# Nanobody substitutions against amicyanin

Amicyanin from Rhodospirillales bacterium TMPK1, target: MNVKRRTLLLAGAALVAGAATSKAADDTSGDKQVVVIDNHAYLPPDLEVKVGTVVQWVNQDGDEHDVTENKKAFRSPILDKGEEWKRLFDQPGTVEYYCSLHPHMIGKIRVV

Starting nanobody, binder: QVQLQESGGGLVQAGGSLRLSCTASGRTFSTYSMGWFRQAPGKDREFVAAIYWNGGSTDNAGSVKGRFTISRDNAKNTVYLQMNSLKPEDTAVYYCAADRVDGTFLERFVDYWGQGTQVTVSS

Folding the sequences together gives this model.
């Protein structure tokens, strides 16, 4: 409900009338989905999400990794083991990315 | 882990100014996007402003645009909120927030919160 930054483009609407029903059910920004980085792979390597989903990458691998979109529209910091990084996907389409340190590590987010 | 400590709150007359500070300890500050949220009595916590880790771009809630300015000093691990032209409706507890995020600073996904600092604007 709060006035949001321009990048907070939320799909969905409050499903439940009034505060008496459930405040947790009024989240219009979508869910969080996790991609695990392990064994030089993004897991899952192909993830379908709804518009408005936040995707979180969590590096569980012993090597450093990042998340770099193929056309450089975004790039995460370098992630050491245990580090994570998040991005909101608010535009429909297919996003392809890779690890800039290990370019054969490929991932895809399909935003529907 | 990251710990956040706010300071600079207090009582100020309407039309006045305050500068809030939030100092981070722990992991590398420069890879975190930083933000301020506020909560007035009896209301939901709301977004105020954010400054992003890559390139330092900023965003402000419409209700504070033109009056509040967020900035950061990575050498001091500190984010600031300069609040000018304060109004009684700005009275709230102000919370510092840190998140490893690009493009959007969403309250429910914030990684770390500070304890809050009270700002009271008297008429």

Structures and binding effects alike were computed, not measured; the effects are plausible, but they remain predictions. Both chains are numbered sequentially from their first residue, so the nanobody numbers follow no antibody scheme.

## The site

Amicyanins are small copper proteins that carry electrons. The nanobody sits on a target strand running from Glu83 to Leu88, with loops on either side. This strand mixes acids (Glu83, Glu84), bases (Lys86, Arg87) and the aromatic Trp85, so charge and shape both matter.

In the starting model, CDR3 does most of the work. Binder Arg100 forms a salt bridge with target Glu83, Asp99 and Asp111 pair with Lys86, and Asp102 pairs with Arg87. Phe109 covers Lys32, Val54 and Lys86. CDR1 and CDR2 reach the loop around Pro77 through Thr31 and Trp53. Each candidate below was built on the best design so far.

## Arg108 to Lys

Arg108, in CDR3, formed a salt bridge with target Asp27 and a hydrogen bond with Ser29. The substitution was predicted to leave binding about the same, and it was not kept. In a shifted pose, Lys108 sat only loosely near Val3, Asp27 and Asp31. Lys keeps the positive charge, which may be why so little changed.

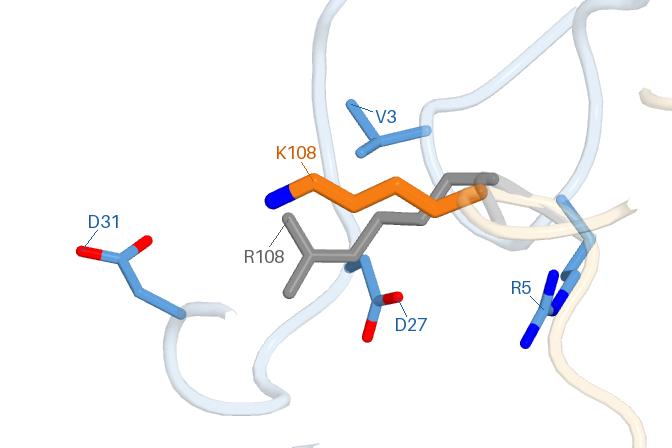
Arg108 (gray) to Lys (orange), with target Val3, Arg5, Asp27 and Asp31 in blue. Here and below, any dashes link polar atoms that lie close in one sampled model; a bond that most other predictions lack is treated as absent in the text.

## Glu107 to Asn

Glu107, also in CDR3, came only lightly near target Lys4. Predicted binding was essentially unchanged, so the best design so far stood. Asn107 had no lasting contact with the target, and the pose moved again. The original contact was probably too loose for its charge to count.

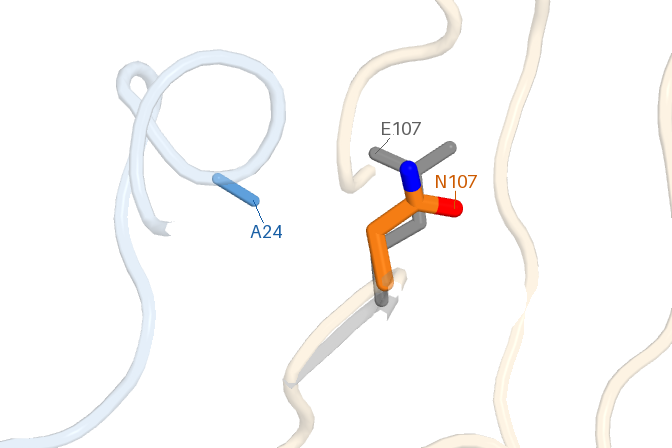
Glu107 to Asn, with target Ala24 drawn.

## Trp53 to Tyr

Trp53, in CDR2, rested against target Ser76 and Pro77. This candidate was predicted to bind better and became the best design so far. The Tyr53 side chain hydrogen-bonded to the backbone of Arg75 and to Trp85, while still lying against Pro77 and Trp85. Tyr probably helps because it keeps an aromatic ring and adds a polar hydroxyl.

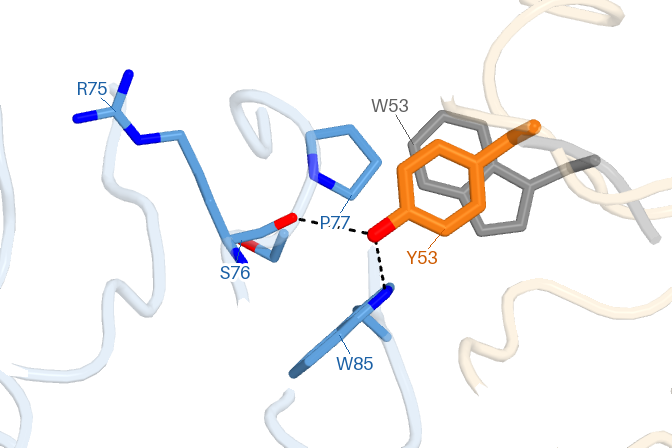
Trp53 to Tyr, with target Arg75, Ser76, Pro77 and Trp85.

## Arg100 to His

Arg100 held a salt bridge with target Glu83, lay against Glu83, Glu84 and Trp85, and shared a backbone hydrogen bond with Lys86. With His there, the design was predicted to bind worse and was dropped. The model gave no reliable placement for His100. His is smaller and less firmly charged than Arg, so it is likely a weaker partner for Glu83.

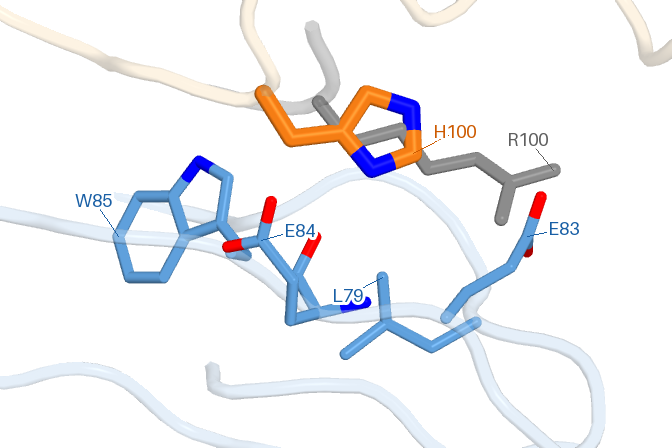
Arg100 to His, with target Leu79, Glu83, Glu84 and Trp85.

## Tyr53 to Gly

This substitution removed the side chain that touched target Arg75, Pro77 and Trp85. Worse binding was predicted, and Tyr53 stayed. The modelled position of Gly53 was uncertain, but Gly has no side chain with which to replace those contacts, which probably explains the loss.

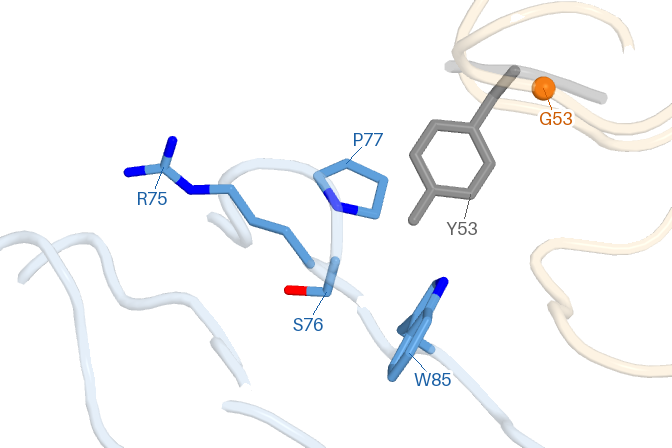
Tyr53 to Gly, with target Arg75, Ser76, Pro77 and Trp85.

## Phe109 to Leu

In the best design so far, Phe109 in CDR3 covered target Gly30, Asp31, Lys32 and Val54. The Leu version was predicted to bind worse and was not carried forward. No trustworthy position emerged for Leu109. Leu is also greasy, so the missing aromatic ring is the likelier reason.

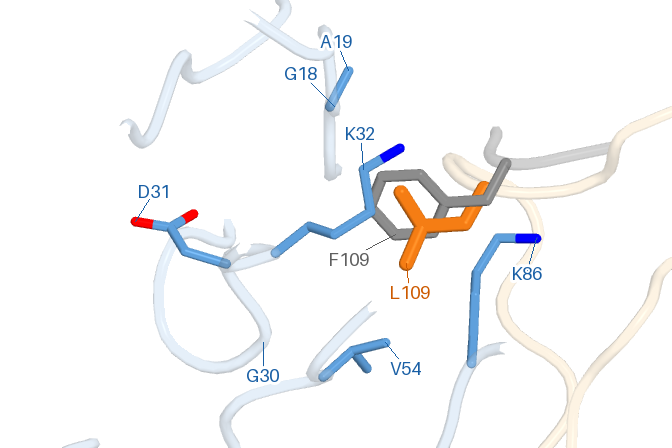
Phe109 to Leu, with target Gly18, Ala19, Gly30, Asp31, Lys32, Val54 and Lys86.

## Thr28 to Ile, Arg100 to Val and Leu106 to Ile

Thr28 in CDR1 came lightly near target Glu83, and Leu106 in CDR3 lightly near Val54; Arg100 held its salt bridge with Glu83. Together, the three substitutions were predicted to bind far worse, and none was kept. The new residues could not be placed with confidence. Losing the charge at position 100 probably contributed, though the shares cannot be separated.

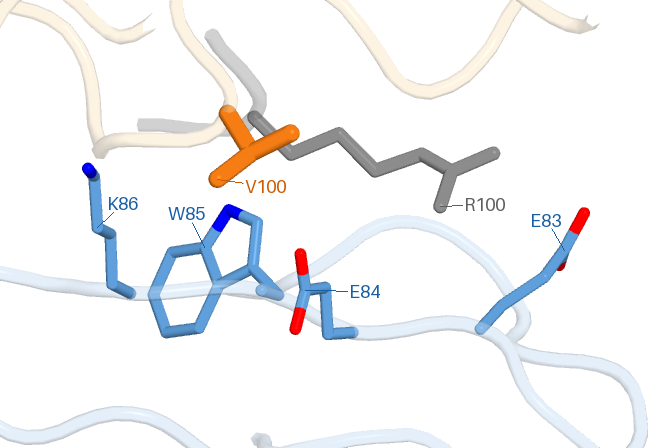
Arg100 to Val, with target Glu83, Glu84, Trp85 and Lys86.

## Thr28 to Val, Thr31 to Gln and Arg100 to Ala

Here Thr28 and Arg100 changed again, along with Thr31, the CDR1 residue resting on target Pro77. This candidate too was expected to bind far worse, and the best design so far was unchanged. All three new side chains were poorly defined in the model. Ala100 has no charge to offer Glu83, a plausible part of the loss, but the other two changes may also have contributed.

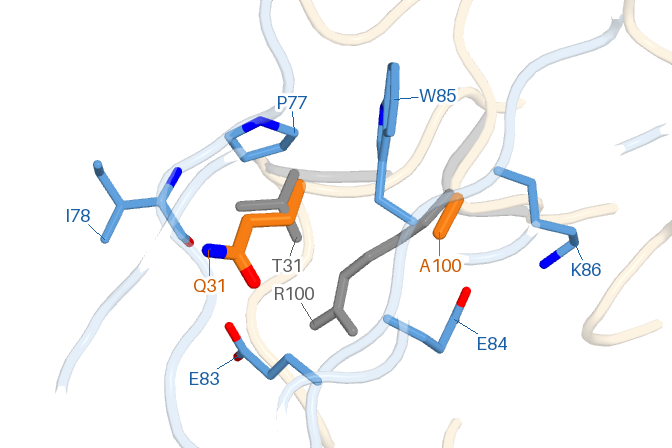
Arg100 to Ala and Thr31 to Gln, with target Pro77, Ile78, Glu83, Glu84, Trp85 and Lys86.

## Val101 to Ile, Leu106 to Pro and Phe109 to Gly

Val101 lay against target Lys86, Leu106 lightly met Val54, and Phe109 covered Gly30 to Lys32 and Val54. The predicted effect was a large loss, so all three original residues stayed. None of the replacements had a dependable placement. Gly109 lacks the whole aromatic side chain, which probably hurt, but nothing isolates it from the other two.

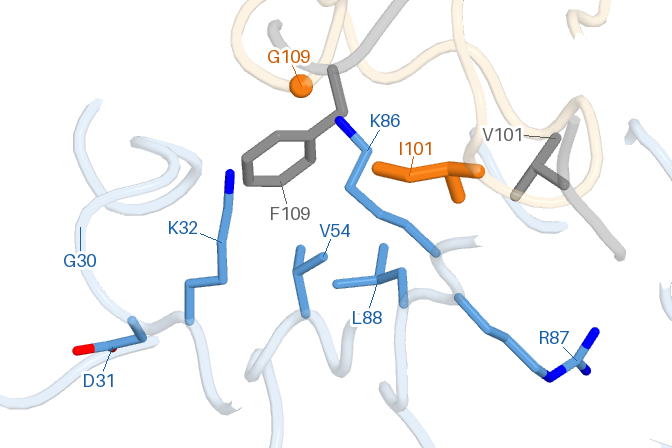
Phe109 to Gly and Val101 to Ile, with target Gly30, Asp31, Lys32, Val54, Lys86, Arg87 and Leu88.

## Thr28 to Lys

Thr28 had only a faint contact with target Glu83. The substitution was predicted to bind far better, and Lys28 was carried forward. It formed salt bridges with Asp80 and Glu83 as the pose shifted, although binder Asp99 now sat near the like-charged Glu84. A positive charge facing two acids is the likely source of the gain.

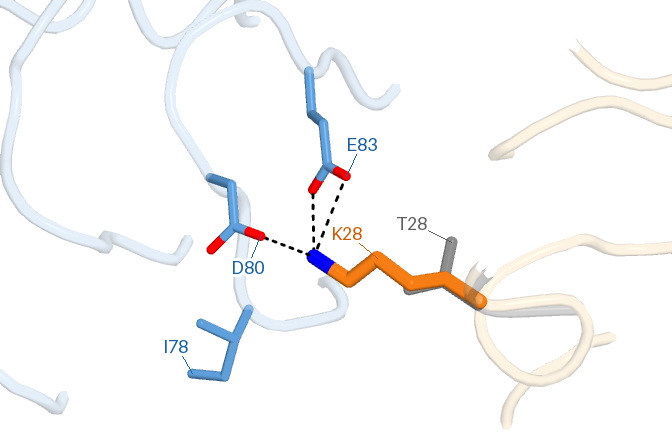
Thr28 to Lys, with target Ile78, Asp80 and Glu83.

## Arg108 to Lys, on the Lys28 design

In this background, Arg108 only skimmed the target's own Thr28 and Gly30. Predicted binding again hardly moved, and Arg108 remained. The Lys108 side chain hydrogen-bonded to the backbone of Gly30 in a shifted pose. The two residues share a charge and sit at a lightly held spot, which may be why they rank alike.

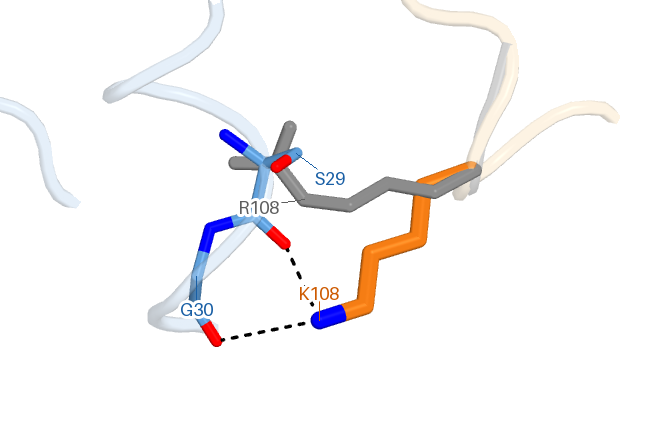
Arg108 to Lys in the Lys28 design, with target Ser29 and Gly30.

## Tyr53 to Glu, Val101 to Leu and Tyr112 to Arg

Tyr53 touched target Arg75, Ser76, Pro77 and Trp85, Val101 lay against Lys86, and Tyr112 had no steady contact. The combination was predicted to bind worse and was set aside. Leu101 reached Val54, Lys86 and Arg87, but Glu53 and Arg112 held nothing steadily. Losing the aromatic contacts of Tyr53 probably outweighed what Leu101 gained, though the three effects remain entangled.

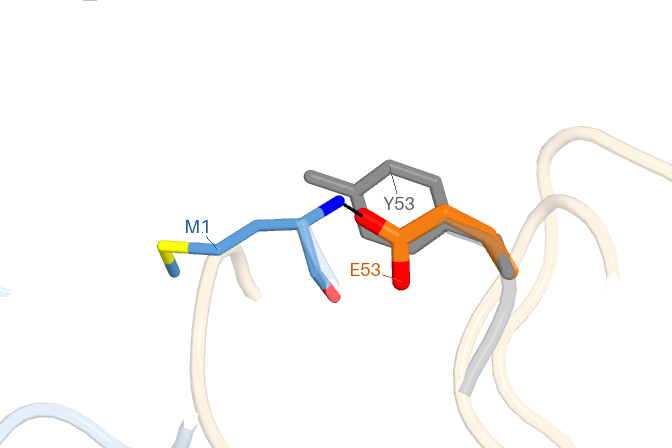
Tyr53 to Glu, with target Met1 drawn.

## Phe105 to Ile

Phe105, in CDR3, had no steady contact with the target. Even so, the Ile version was predicted to bind far worse and was rejected. Ile105 came only faintly near Leu9. Elsewhere, Arg100 no longer lay against Trp85, nor Thr104 against Leu88, while the backbone of Phe109 gained a hydrogen bond to Lys86. These contacts do not fully explain so large a drop.

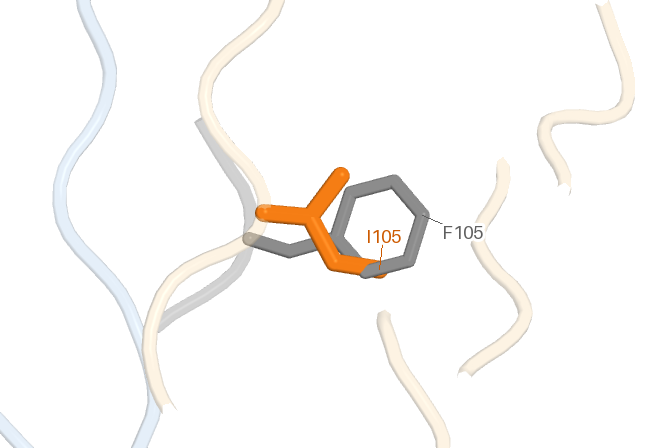
Phe105 to Ile, with no target residue close enough to be drawn.

## Gly103 to Arg, Phe105 to Ile and Phe109 to Tyr

Gly103 and Phe105 had no steady target contacts, while Phe109 covered target Lys32, Val54 and Lys86. Together, these substitutions were predicted to bind better, and all three were carried forward. Arg103 formed a salt bridge with Asp90, despite lying against the like-charged Arg87. Tyr109 kept the contacts of Phe109, its side chain hydrogen-bonded to the backbone of Gly30, and its own backbone bonded to Lys86. Ile105 still touched nothing. The new polar contacts probably helped, but this candidate alone cannot divide the credit.

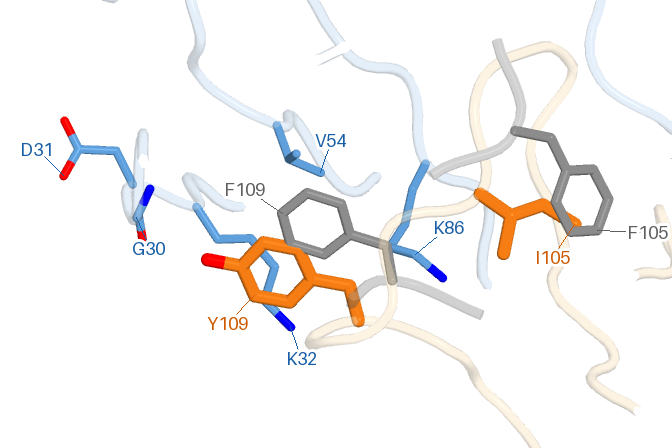
Phe109 to Tyr and Phe105 to Ile, with target Gly30, Asp31, Lys32, Val54 and Lys86.

## Tyr53 to Thr

Tyr53 still bonded to the backbone of target Arg75 and to Trp85, and lay against Pro77. With Thr, binding was predicted to be worse, so Tyr53 was retained. Thr53 made no lasting contact, although the Tyr109 side chain gained a hydrogen bond to the backbone of Lys32. Thr is polar but small and not aromatic, so a hydroxyl alone is probably not enough here.

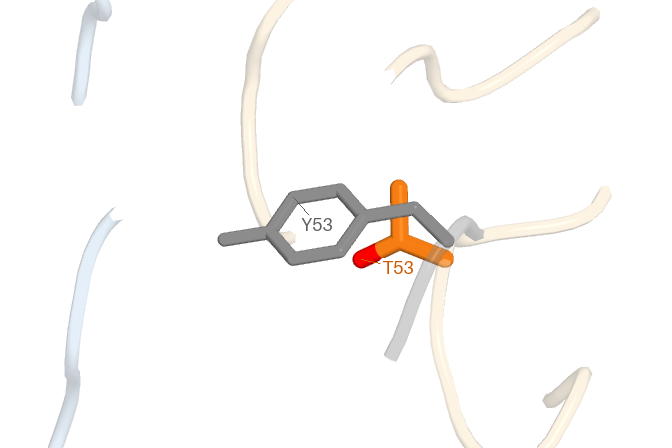
Tyr53 to Thr, with no target residue close enough to be drawn.

## Arg103 to Leu

Arg103 paired with target Asp90 and lay along Arg87. Replacing it was predicted to make binding worse, and the best design so far held. Leu103 still rested on Arg87 and removed the like-charge contact there, but it could not form a salt bridge with Asp90. That missing charge pair is the likely reason.

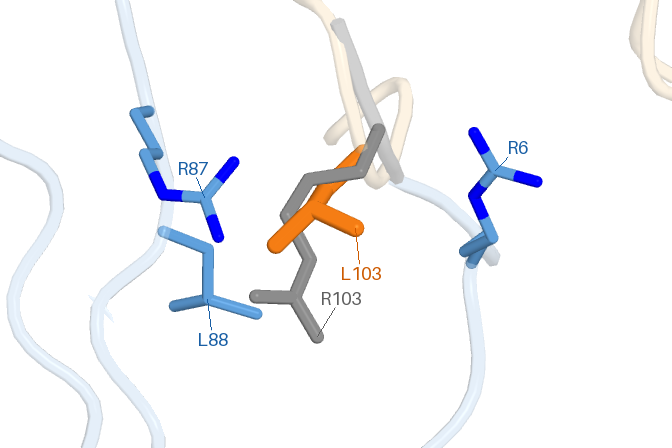
Arg103 to Leu, with target Arg6, Arg87 and Leu88.

## Asp102 to Val

Asp102 formed a salt bridge with target Arg87 and lay against Trp85. The Val version was predicted to bind far worse and was discarded. The model left the position of Val102 unclear. Val carries no charge to pair with Arg87, which probably accounts for much of the loss.

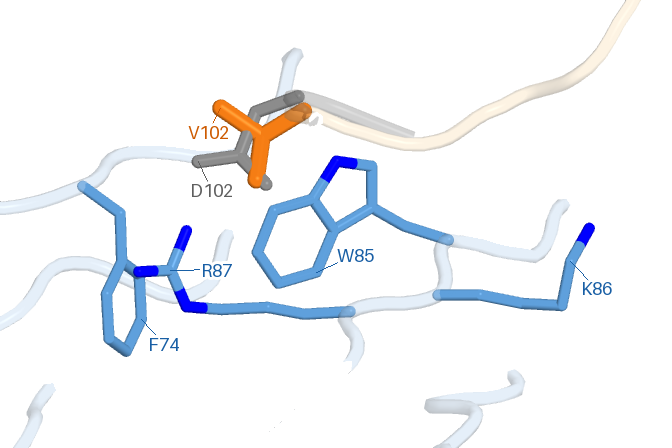
Asp102 to Val, with target Phe74, Trp85, Lys86 and Arg87.

## The best design

The best design overall carries Lys28, Tyr53, Arg103, Ile105 and Tyr109, and is predicted to bind far better than the starting nanobody.

Final nanobody, binder: QVQLQESGGGLVQAGGSLRLSCTASGRKFSTYSMGWFRQAPGKDREFVAAIYYNGGSTDNAGSVKGRFTISRDNAKNTVYLQMNSLKPEDTAVYYCAADRVDRTILERYVDYWGQGTQVTVSS

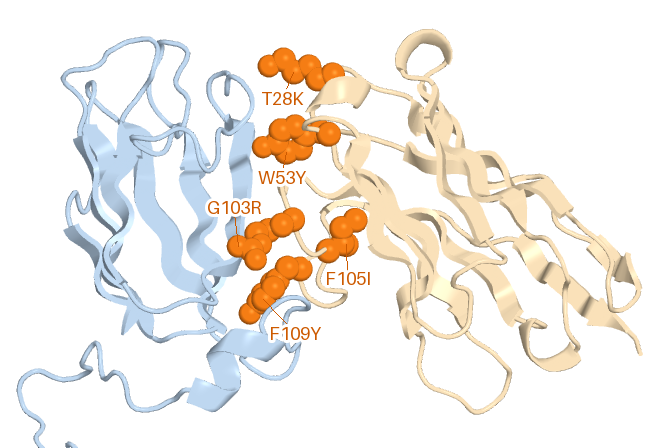
The whole final complex, with the target pale blue, the binder pale orange, and the side chains that differ from the start as orange spheres.

## What this target wants from a binder

The predictions favor matching charges along the target's central strand. Position 28 wants a positive side chain facing Asp80 and Glu83: Lys did far better than Thr, while Ile and Val appeared only in losing combinations. Position 100 favors Arg opposite Glu83; His did worse alone, and Val and Ala were part of large losses. Position 102 favors an acid for Arg87, and position 103 favors Arg, which reaches Asp90.

Position 53 wants Tyr, which is both aromatic and polar, against Arg75, Pro77 and Trp85. Trp, Gly and Thr all ranked lower, and Glu failed within a combination. Position 109 wants an aromatic residue over Lys32, Val54 and Lys86. Leu was worse there, and Tyr may improve on Phe, though it was tested only alongside other changes.

Position 108 accepts Arg or Lys about equally, and position 107 tolerated Asn. Position 105 calls for caution: Ile was far worse alone, yet is present in the best design. Above all, the predictions advise against trading the charged residues at 100, 102 and 103 for neutral ones, or shrinking the side chain at 53.